Target, RNA polymerase subunit sigma from Bacteroidota: MKILKQNEGDAWFMFRNGDNSMFSAIYSEYSRKLYQYGLKFTRNRILIEDSIQDLFFELLKNRKTIGPTDNILRYLLKSFRNKLLRRLKQEQRYDLKNESEEYAFEVLYSFEHELILHEEADFNLKVLRKSMLCLTPRQKEAIYLKYTNGLKYEEVSEIMEMNLESCRNLICRAIKALREAVEGMRHKI

Starting minibinder: SEEERVKRRKDLIVEWLKQSGLEVNERAKEAIERVVRKRVERGEFFFSLPLAERALEKVEEKKASGSPKTISDLIVEFFEKEYKK

Modelled complex:
Amino acid sequence: MKILKQNEGDAWFMFRNGDNSMFSAIYSEYSRKLYQYGLKFTRNRILIEDSIQDLFFELLKNRKTIGPTDNILRYLLKSFRNKLLRRLKQEQRYDLKNESEEYAFEVLYSFEHELILHEEADFNLKVLRKSMLCLTPRQKEAIYLKYTNGLKYEEVSEIMEMNLESCRNLICRAIKALREAVEGMRHKI
Amino acid sequence: SEEERVKRRKDLIVEWLKQSGLEVNERAKEAIERVVRKRVERGEFFFSLPLAERALEKVEEKKASGSPKTISDLIVEFFEKEYKK
Repeated sequence: MKILKQNEGDAWFMFRNGDNSMFSAIYSEYSRKLYQYGLKFTRNRILIEDSIQDLFFELLKNRKTIGPTDNILRYLLKSFRNKLLRRLKQEQRYDLKNESEEYAFEVLYSFEHELILHEEADFNLKVLRKSMLCLTPRQKEAIYLKYTNGLKYEEVSEIMEMNLESCRNLICRAIKALREAVEGMRHKI
Repeated sequence: SEEERVKRRKDLIVEWLKQSGLEVNERAKEAIERVVRKRVERGEFFFSLPLAERALEKVEEKKASGSPKTISDLIVEFFEKEYKK
């Protein structure tokens, strides 16, 4: 566990080549991050947990055929997203006959981030949360992946399975909408 | 379902132990399953790999100290003790 963060490419290589301690370190480091991402899509904790377990079981079973990565979080987020959305689609089929590809995505401020903030930051949090209401679910997800998880545009586009240029435009429009909403609130003094 | 949740966690533990070089016979799988079921019933989530790591550590400790028991018997012993918790 002491070496899990020093070099992700090396950690992934060690896992792929049979280092089970490294596999456990990856699981321990990223399971909570995947869970928090899953909570943006659904409150059904069982679906989230089962998707995480399936992900790691498949990684363990298929470790010799998995390709290299220099960003473990990106790899895990993409695989987890696919599994979770598949399960959500199956659940929605029984609840509603909506044929749209729409999904809910509710961005919540991280708990650790809120603990750092002062009272003035609490006002800024409220402004940001209200501004996020202007965004579509896809815009919210792209912003979350880009800025909360610190991913590059290419990585966000890969996770969300969209063209890179389309992803850039989605994020650009989201940032513009946020800026305009924030500026509108500041004119109220 | 609860049975699928138990199976997923059991399968992860068993596969991890096997890939760590341990023999996991049917008695060991049953001991693992009983512990997994108890923890799932208590609403625990991310216990599988930490538990598997502790099992491996204990097994290696016992073999290093000269235990005559088989690997699977040591696994059974560990998980039976865990079940009592």

Every structure and binding outcome here is predicted by computation, not measured.

## Variant 1

Binder K84, in helix 4, makes no steady target contact. Does K84G cost us anything in binding?

Prediction: No, it gains binding, and the variant becomes the reference, the best design so far. G84 makes no steady contact either, so the interface does not explain the gain.

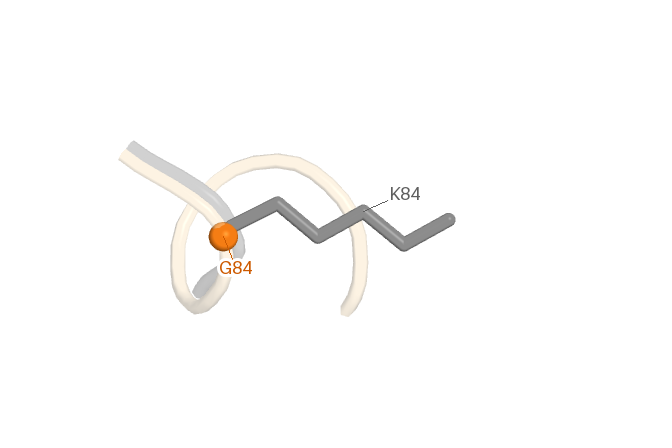
K84G, with no target residue near enough to draw; close-ups show old side chains gray, new ones orange and target residues blue. These views use one predicted model apiece and draw its polar contacts as dashes; a bond that most other predictions lack is treated as absent in the text.

## Variant 2

Binder R8, in helix 1, touches target Q53, forms salt bridges with D50 and D54, and sits near the like-charged R87. Binder loop residue F45 contacts target Y35, E49 and I52. Weaker or stronger: the binder with R8L+F45R?

Prediction: Stronger, and both mutations carry forward. L8 rests against target D50 and D54. Binder R45 hydrogen-bonds to target Y35 and pairs with E49, despite the target's own R45 nearby. Relieving repulsion at position 8 may help, but neither mutation is tested alone.

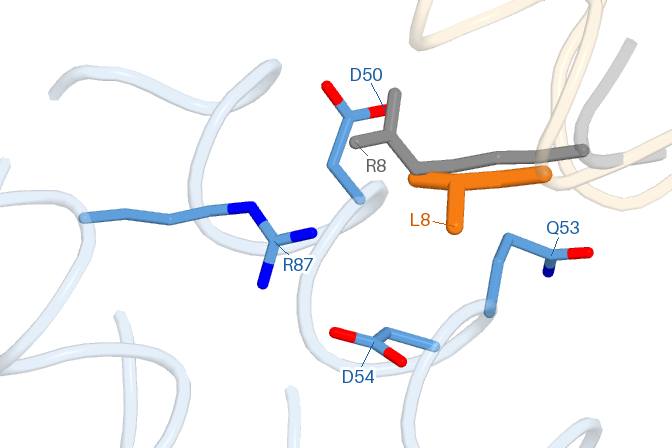
R8L beside target D50, Q53, D54 and R87.

## Variant 3

Binder L8 lies against target D50 and D54. Does L8F represent an improvement in binding?

Prediction: No, a large regression. No reliable bound arrangement emerges, perhaps because a rigid ring fits poorly where leucine sits.

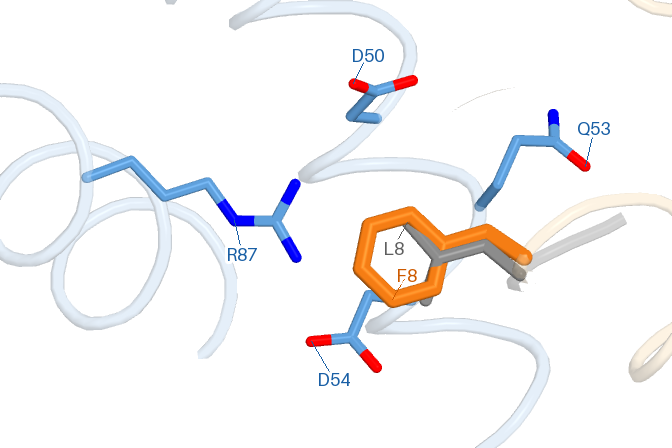
L8F beside target D50, Q53, D54 and R87.

## Variant 4

Binder L12, in helix 1, contacts target F23 and F57. Is L12V favourable or unfavourable for binding?

Prediction: Unfavourable. V12 keeps only target F57, and binder Q19 stops packing against target L60. Valine seems too short to span this hydrophobic patch.

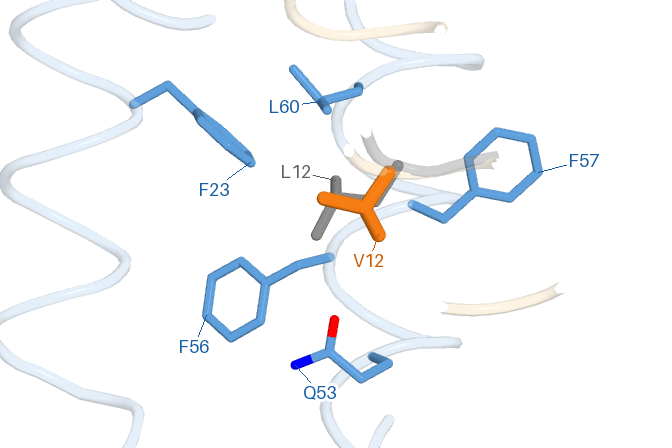
L12V beside target F23, F56, F57 and L60.

## Variant 5

Binder E15, in helix 1, touches target F57 and L60; binder L49, in helix 3, touches target F23, S24 and Y27. Is E15D+L49T worse at binding than the reference?

Prediction: Yes, much worse. The binder's placement becomes uncertain. Both replacements offer less nonpolar surface to the target's aromatic rings, and either could be responsible.

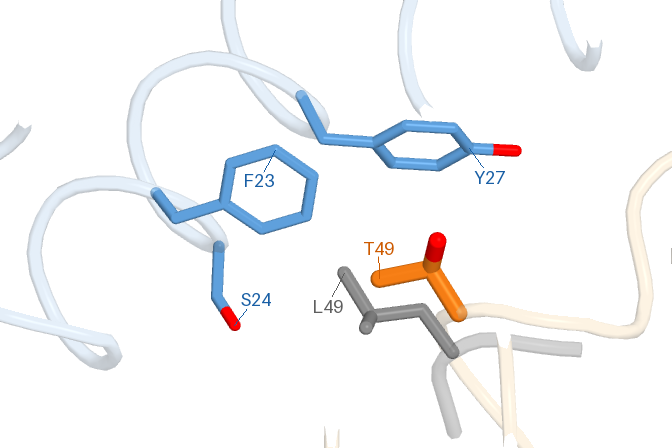
L49T beside target F23, S24 and Y27.

## Variant 6

In binder helix 1, R9 forms a salt bridge with target D50 and touches Q53, while W16 contacts target N20, F23 and L60. Does R9Y+W16F cost us any binding?

Prediction: Yes, a great deal is lost. Y9 trades its predecessor's contacts for a hydrogen bond to target E49, and F16 misses L60. Removing a positive charge beside acidic residues may hurt, though the two effects are not separated.

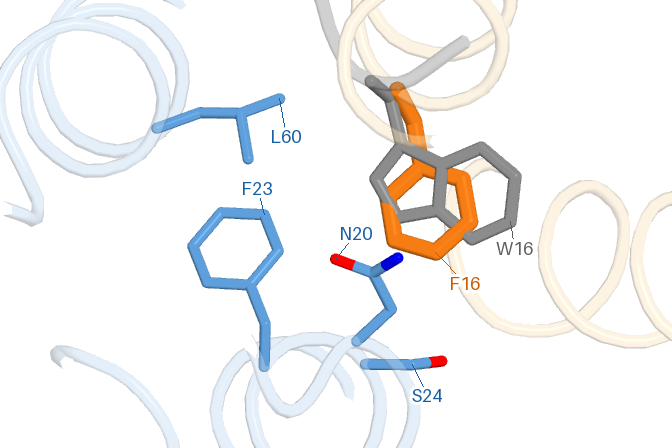
W16F beside target N20, F23, S24 and L60.

## Variant 7

Binder D11, in helix 1, leans on target F57. Weaker or stronger: the binder with D11E?

Prediction: Much weaker. E11 has the same charge and still touches F57, while binder L49 loses target S24. These small differences do not explain so large a drop.

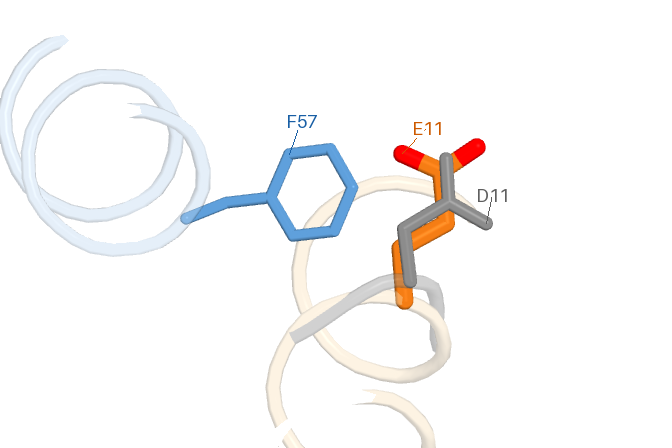
D11E beside target F57.

## Variant 8

Binder L8 meets target D50 and D54, and binder W16 meets target N20, F23 and L60. Does L8H+W16I improve binding?

Prediction: No, it is a large regression, with no dependable model of the complex. A polar ring at 8 or the loss of the aromatic ring at 16 could each disrupt packing.

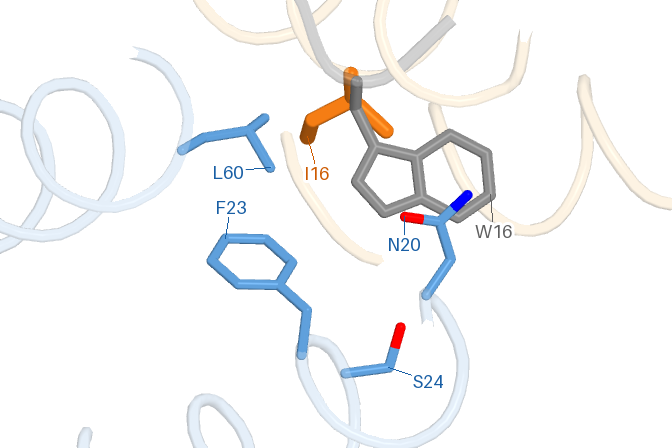
W16I beside target N20, F23, S24 and L60.

## Variant 9

Binder R9 pairs with target D50 and touches Q53; binder F46, in the loop, contacts target Y35, E49 and I52. State whether R9H+F46Y is favourable or unfavourable.

Prediction: Strongly unfavourable. H9 keeps target Q53 but loses the salt bridge. Y46 touches target S31 and Y35, giving up E49 and I52. The lost charge, the added hydroxyl or both may be to blame.

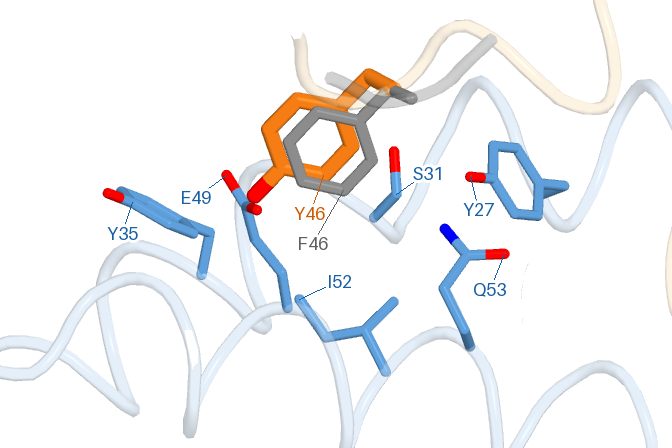
F46Y beside target S31, Y35, E49 and I52.

## Variant 10

Binder L12 touches target F23 and F57, and binder W16 touches target N20, F23 and L60. Is L12F+W16F worse at binding than the reference?

Prediction: No, it's better, and becomes the new reference. F12 reaches target F23, F56, F57 and L60, while F16 retains tryptophan's partners. Binder L8 shifts from target D50 toward Q53 and F57. One helical turn apart, the two rings plausibly fill the hydrophobic patch together, so the credit belongs to the pair.

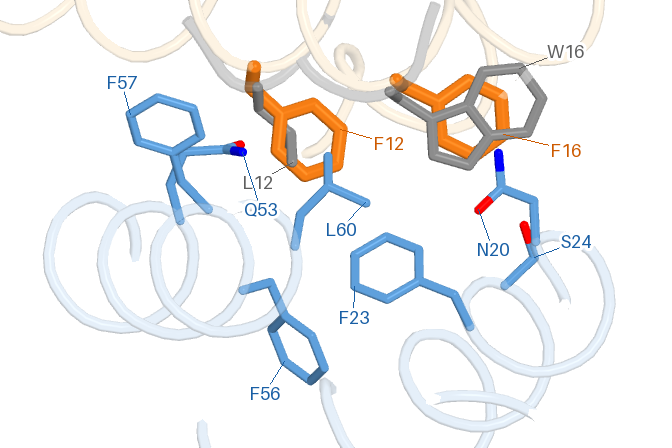
L12F+W16F beside target N20, F23, F56, F57 and L60.

## Variant 11

Binder F12 and F16 together cover target N20, F23, F56, F57 and L60. Does F12M+F16L cost us anything in binding?

Prediction: Yes, binding falls sharply. M12 gains target Y27 but loses F56 and L60, while L16 keeps the same partners. Binder R9 also loses its salt bridge to target E49. Hydrophobicity alone appears insufficient; ring shape may matter.

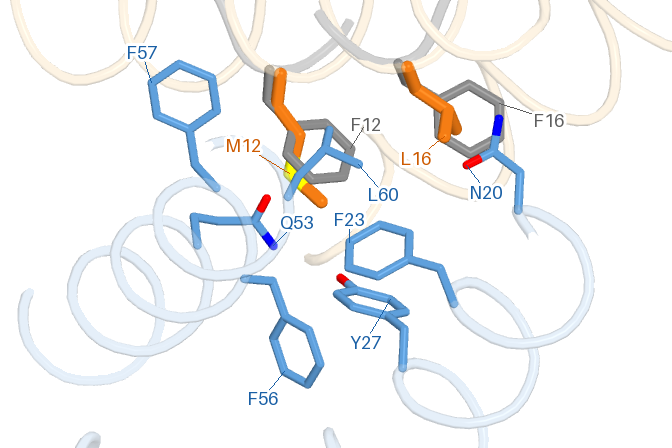
F12M+F16L beside target F23, Y27, F56, F57 and L60.

## Variant 12

Binder F12 sits among target F23, F56, F57 and L60. Weaker or stronger: the binder with F12D?

Prediction: Far weaker. The binder shifts, leaving D12 against target Q53 and near the like-charged D50. A carboxylate is costly to bury, which probably drives it from the hydrophobic patch.

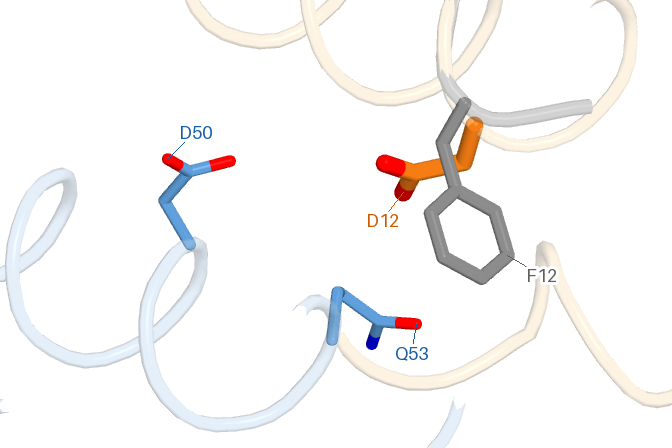
F12D beside target D50 and Q53, with the old binder laid onto the new pose.

## Variant 13

In binder helix 1, R5 contacts target I46 and D50, and L8 contacts target Q53, D54 and F57. Is R5Q+L8V an improvement in binding?

Prediction: No, a major regression. Q5 keeps only target I46, and V8 only Q53. Both shorter side chains seem to lack reach, and position 5 also loses its charge near D50.

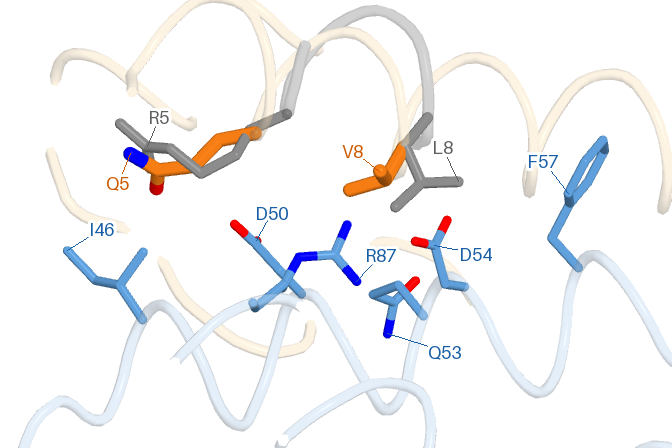
R5Q+L8V beside target I46, D50, Q53, D54 and F57.

## Variant 14

Binder E53, in helix 3, hydrogen-bonds to target S24. Is E53D favourable or unfavourable?

Prediction: Neither; it looks neutral, and the reference stays. D53 makes the same bond, suggesting that either carboxylate can reach the serine.

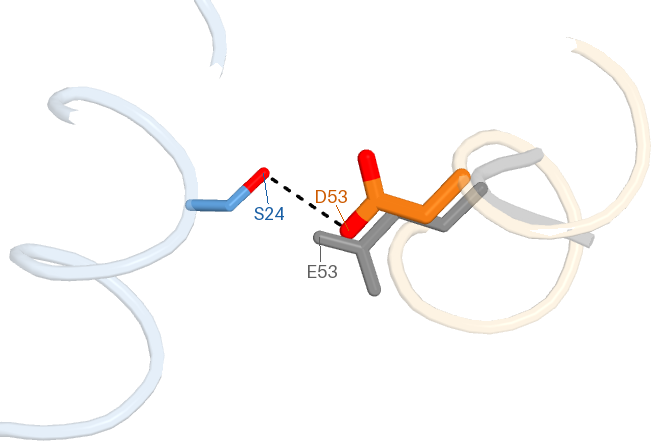
E53D beside target S24.

## Variant 15

In the binder loop, E44 only grazes target E49, while R45 hydrogen-bonds to target Y35 and touches target R45 and E49. Is E44V+R45T worse at binding than the reference?

Prediction: No, they're comparable, and the reference is unchanged. V44 has no steady contact, and T45 keeps only target E49. Losing the hydrogen bond may be offset by removing repulsion between the two arginines.

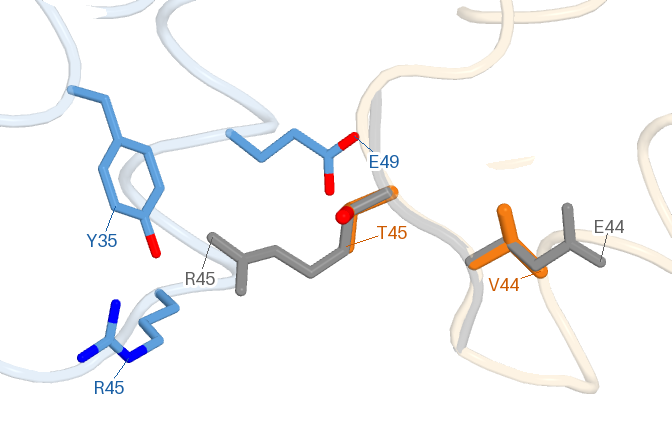
E44V+R45T beside target Y35, R45 and E49.

## Variant 16

Binder S20, in helix 1, hydrogen-bonds to target N20. Does S20T cost us any binding?

Prediction: No cost; binding holds, though the mutation is not kept. T20 only brushes target N20, and binder F16 loses contact with it, so these interactions probably contribute little.

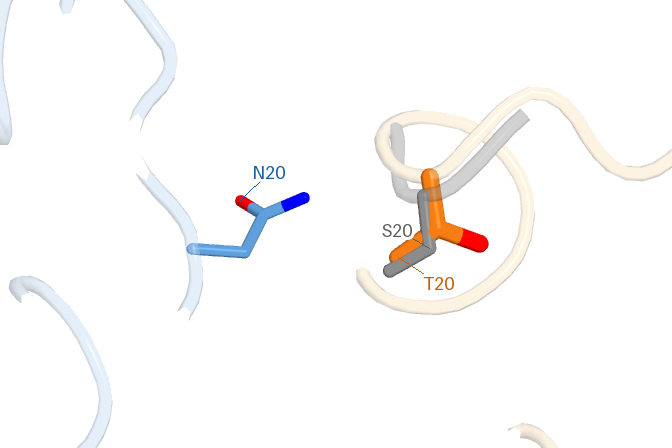
S20T beside target N20.

## Variant 17

Binder L8 contacts target Q53, D54 and F57; binder F16 contacts target N20, F23 and L60. Weaker or stronger: the binder with L8W+F16H?

Prediction: Much weaker. W8 touches target D54 and R87, leaving Q53 and F57, and H16 retains only F23. Excess bulk at 8 and polarity at 16 are both plausible causes.

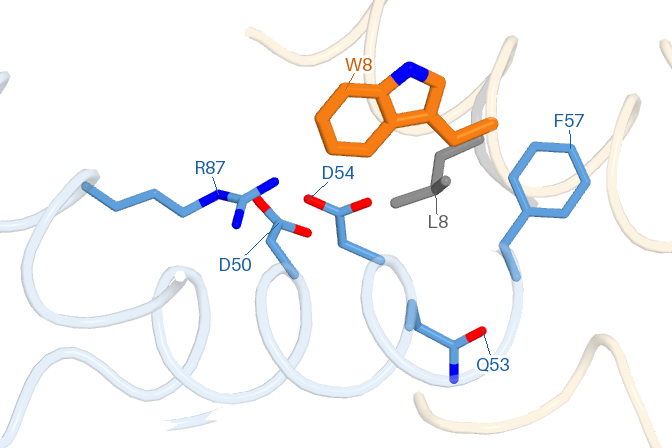
L8W beside target Q53, D54, F57 and R87.

## Variant 18

Binder R45 hydrogen-bonds to target Y35 and lies against target R45 and E49. Does R45V represent an improvement in binding?

Prediction: No; binding is neither better nor worse, so the reference stands. V45 touches only target E49. As with threonine, arginine's hydrogen bond and charge appear dispensable.

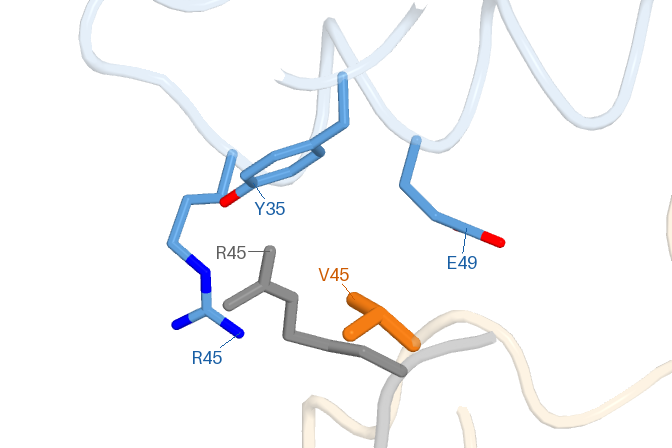
R45V beside target Y35, R45 and E49.

## What the target wants

The best design is variant 10, carrying R8L+L12F+W16F+F45R+K84G. It is predicted to bind far better than the start, with a confidently modelled interface.

Final sequence: SEEERVKLRKDFIVEFLKQSGLEVNERAKEAIERVVRKRVERGERFFSLPLAERALEKVEEKKASGSPKTISDLIVEFFEKEYGK

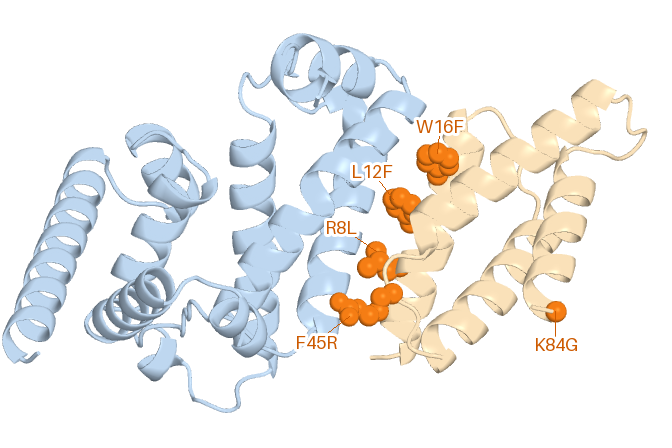
The whole final complex, with the target pale blue, the binder pale orange and the side chains that differ from the start as orange spheres.

The predictions favour a binder whose helix 1 covers target F23, F56, F57 and L60, best achieved here by phenylalanines at 12 and 16. They favour leucine at binder 8, against target Q53, D54 and F57, and arginines at binder 5 and 9 near acidic target D50, with R9 also pairing with E49.

They also favour keeping binder D11 and E15 beside target F57, F46 against Y35 and I52, and L49 against Y27, although of these only D11 is tested alone. Binder 20, 44, 45 and 53 tolerate the replacements tried.

The modelled results argue against a small or acidic residue at binder 12, an aromatic ring at 8, and lengthening D11. From paired mutations only, they also caution against removing the charge at 5 or 9 and placing leucine, isoleucine or histidine at 16.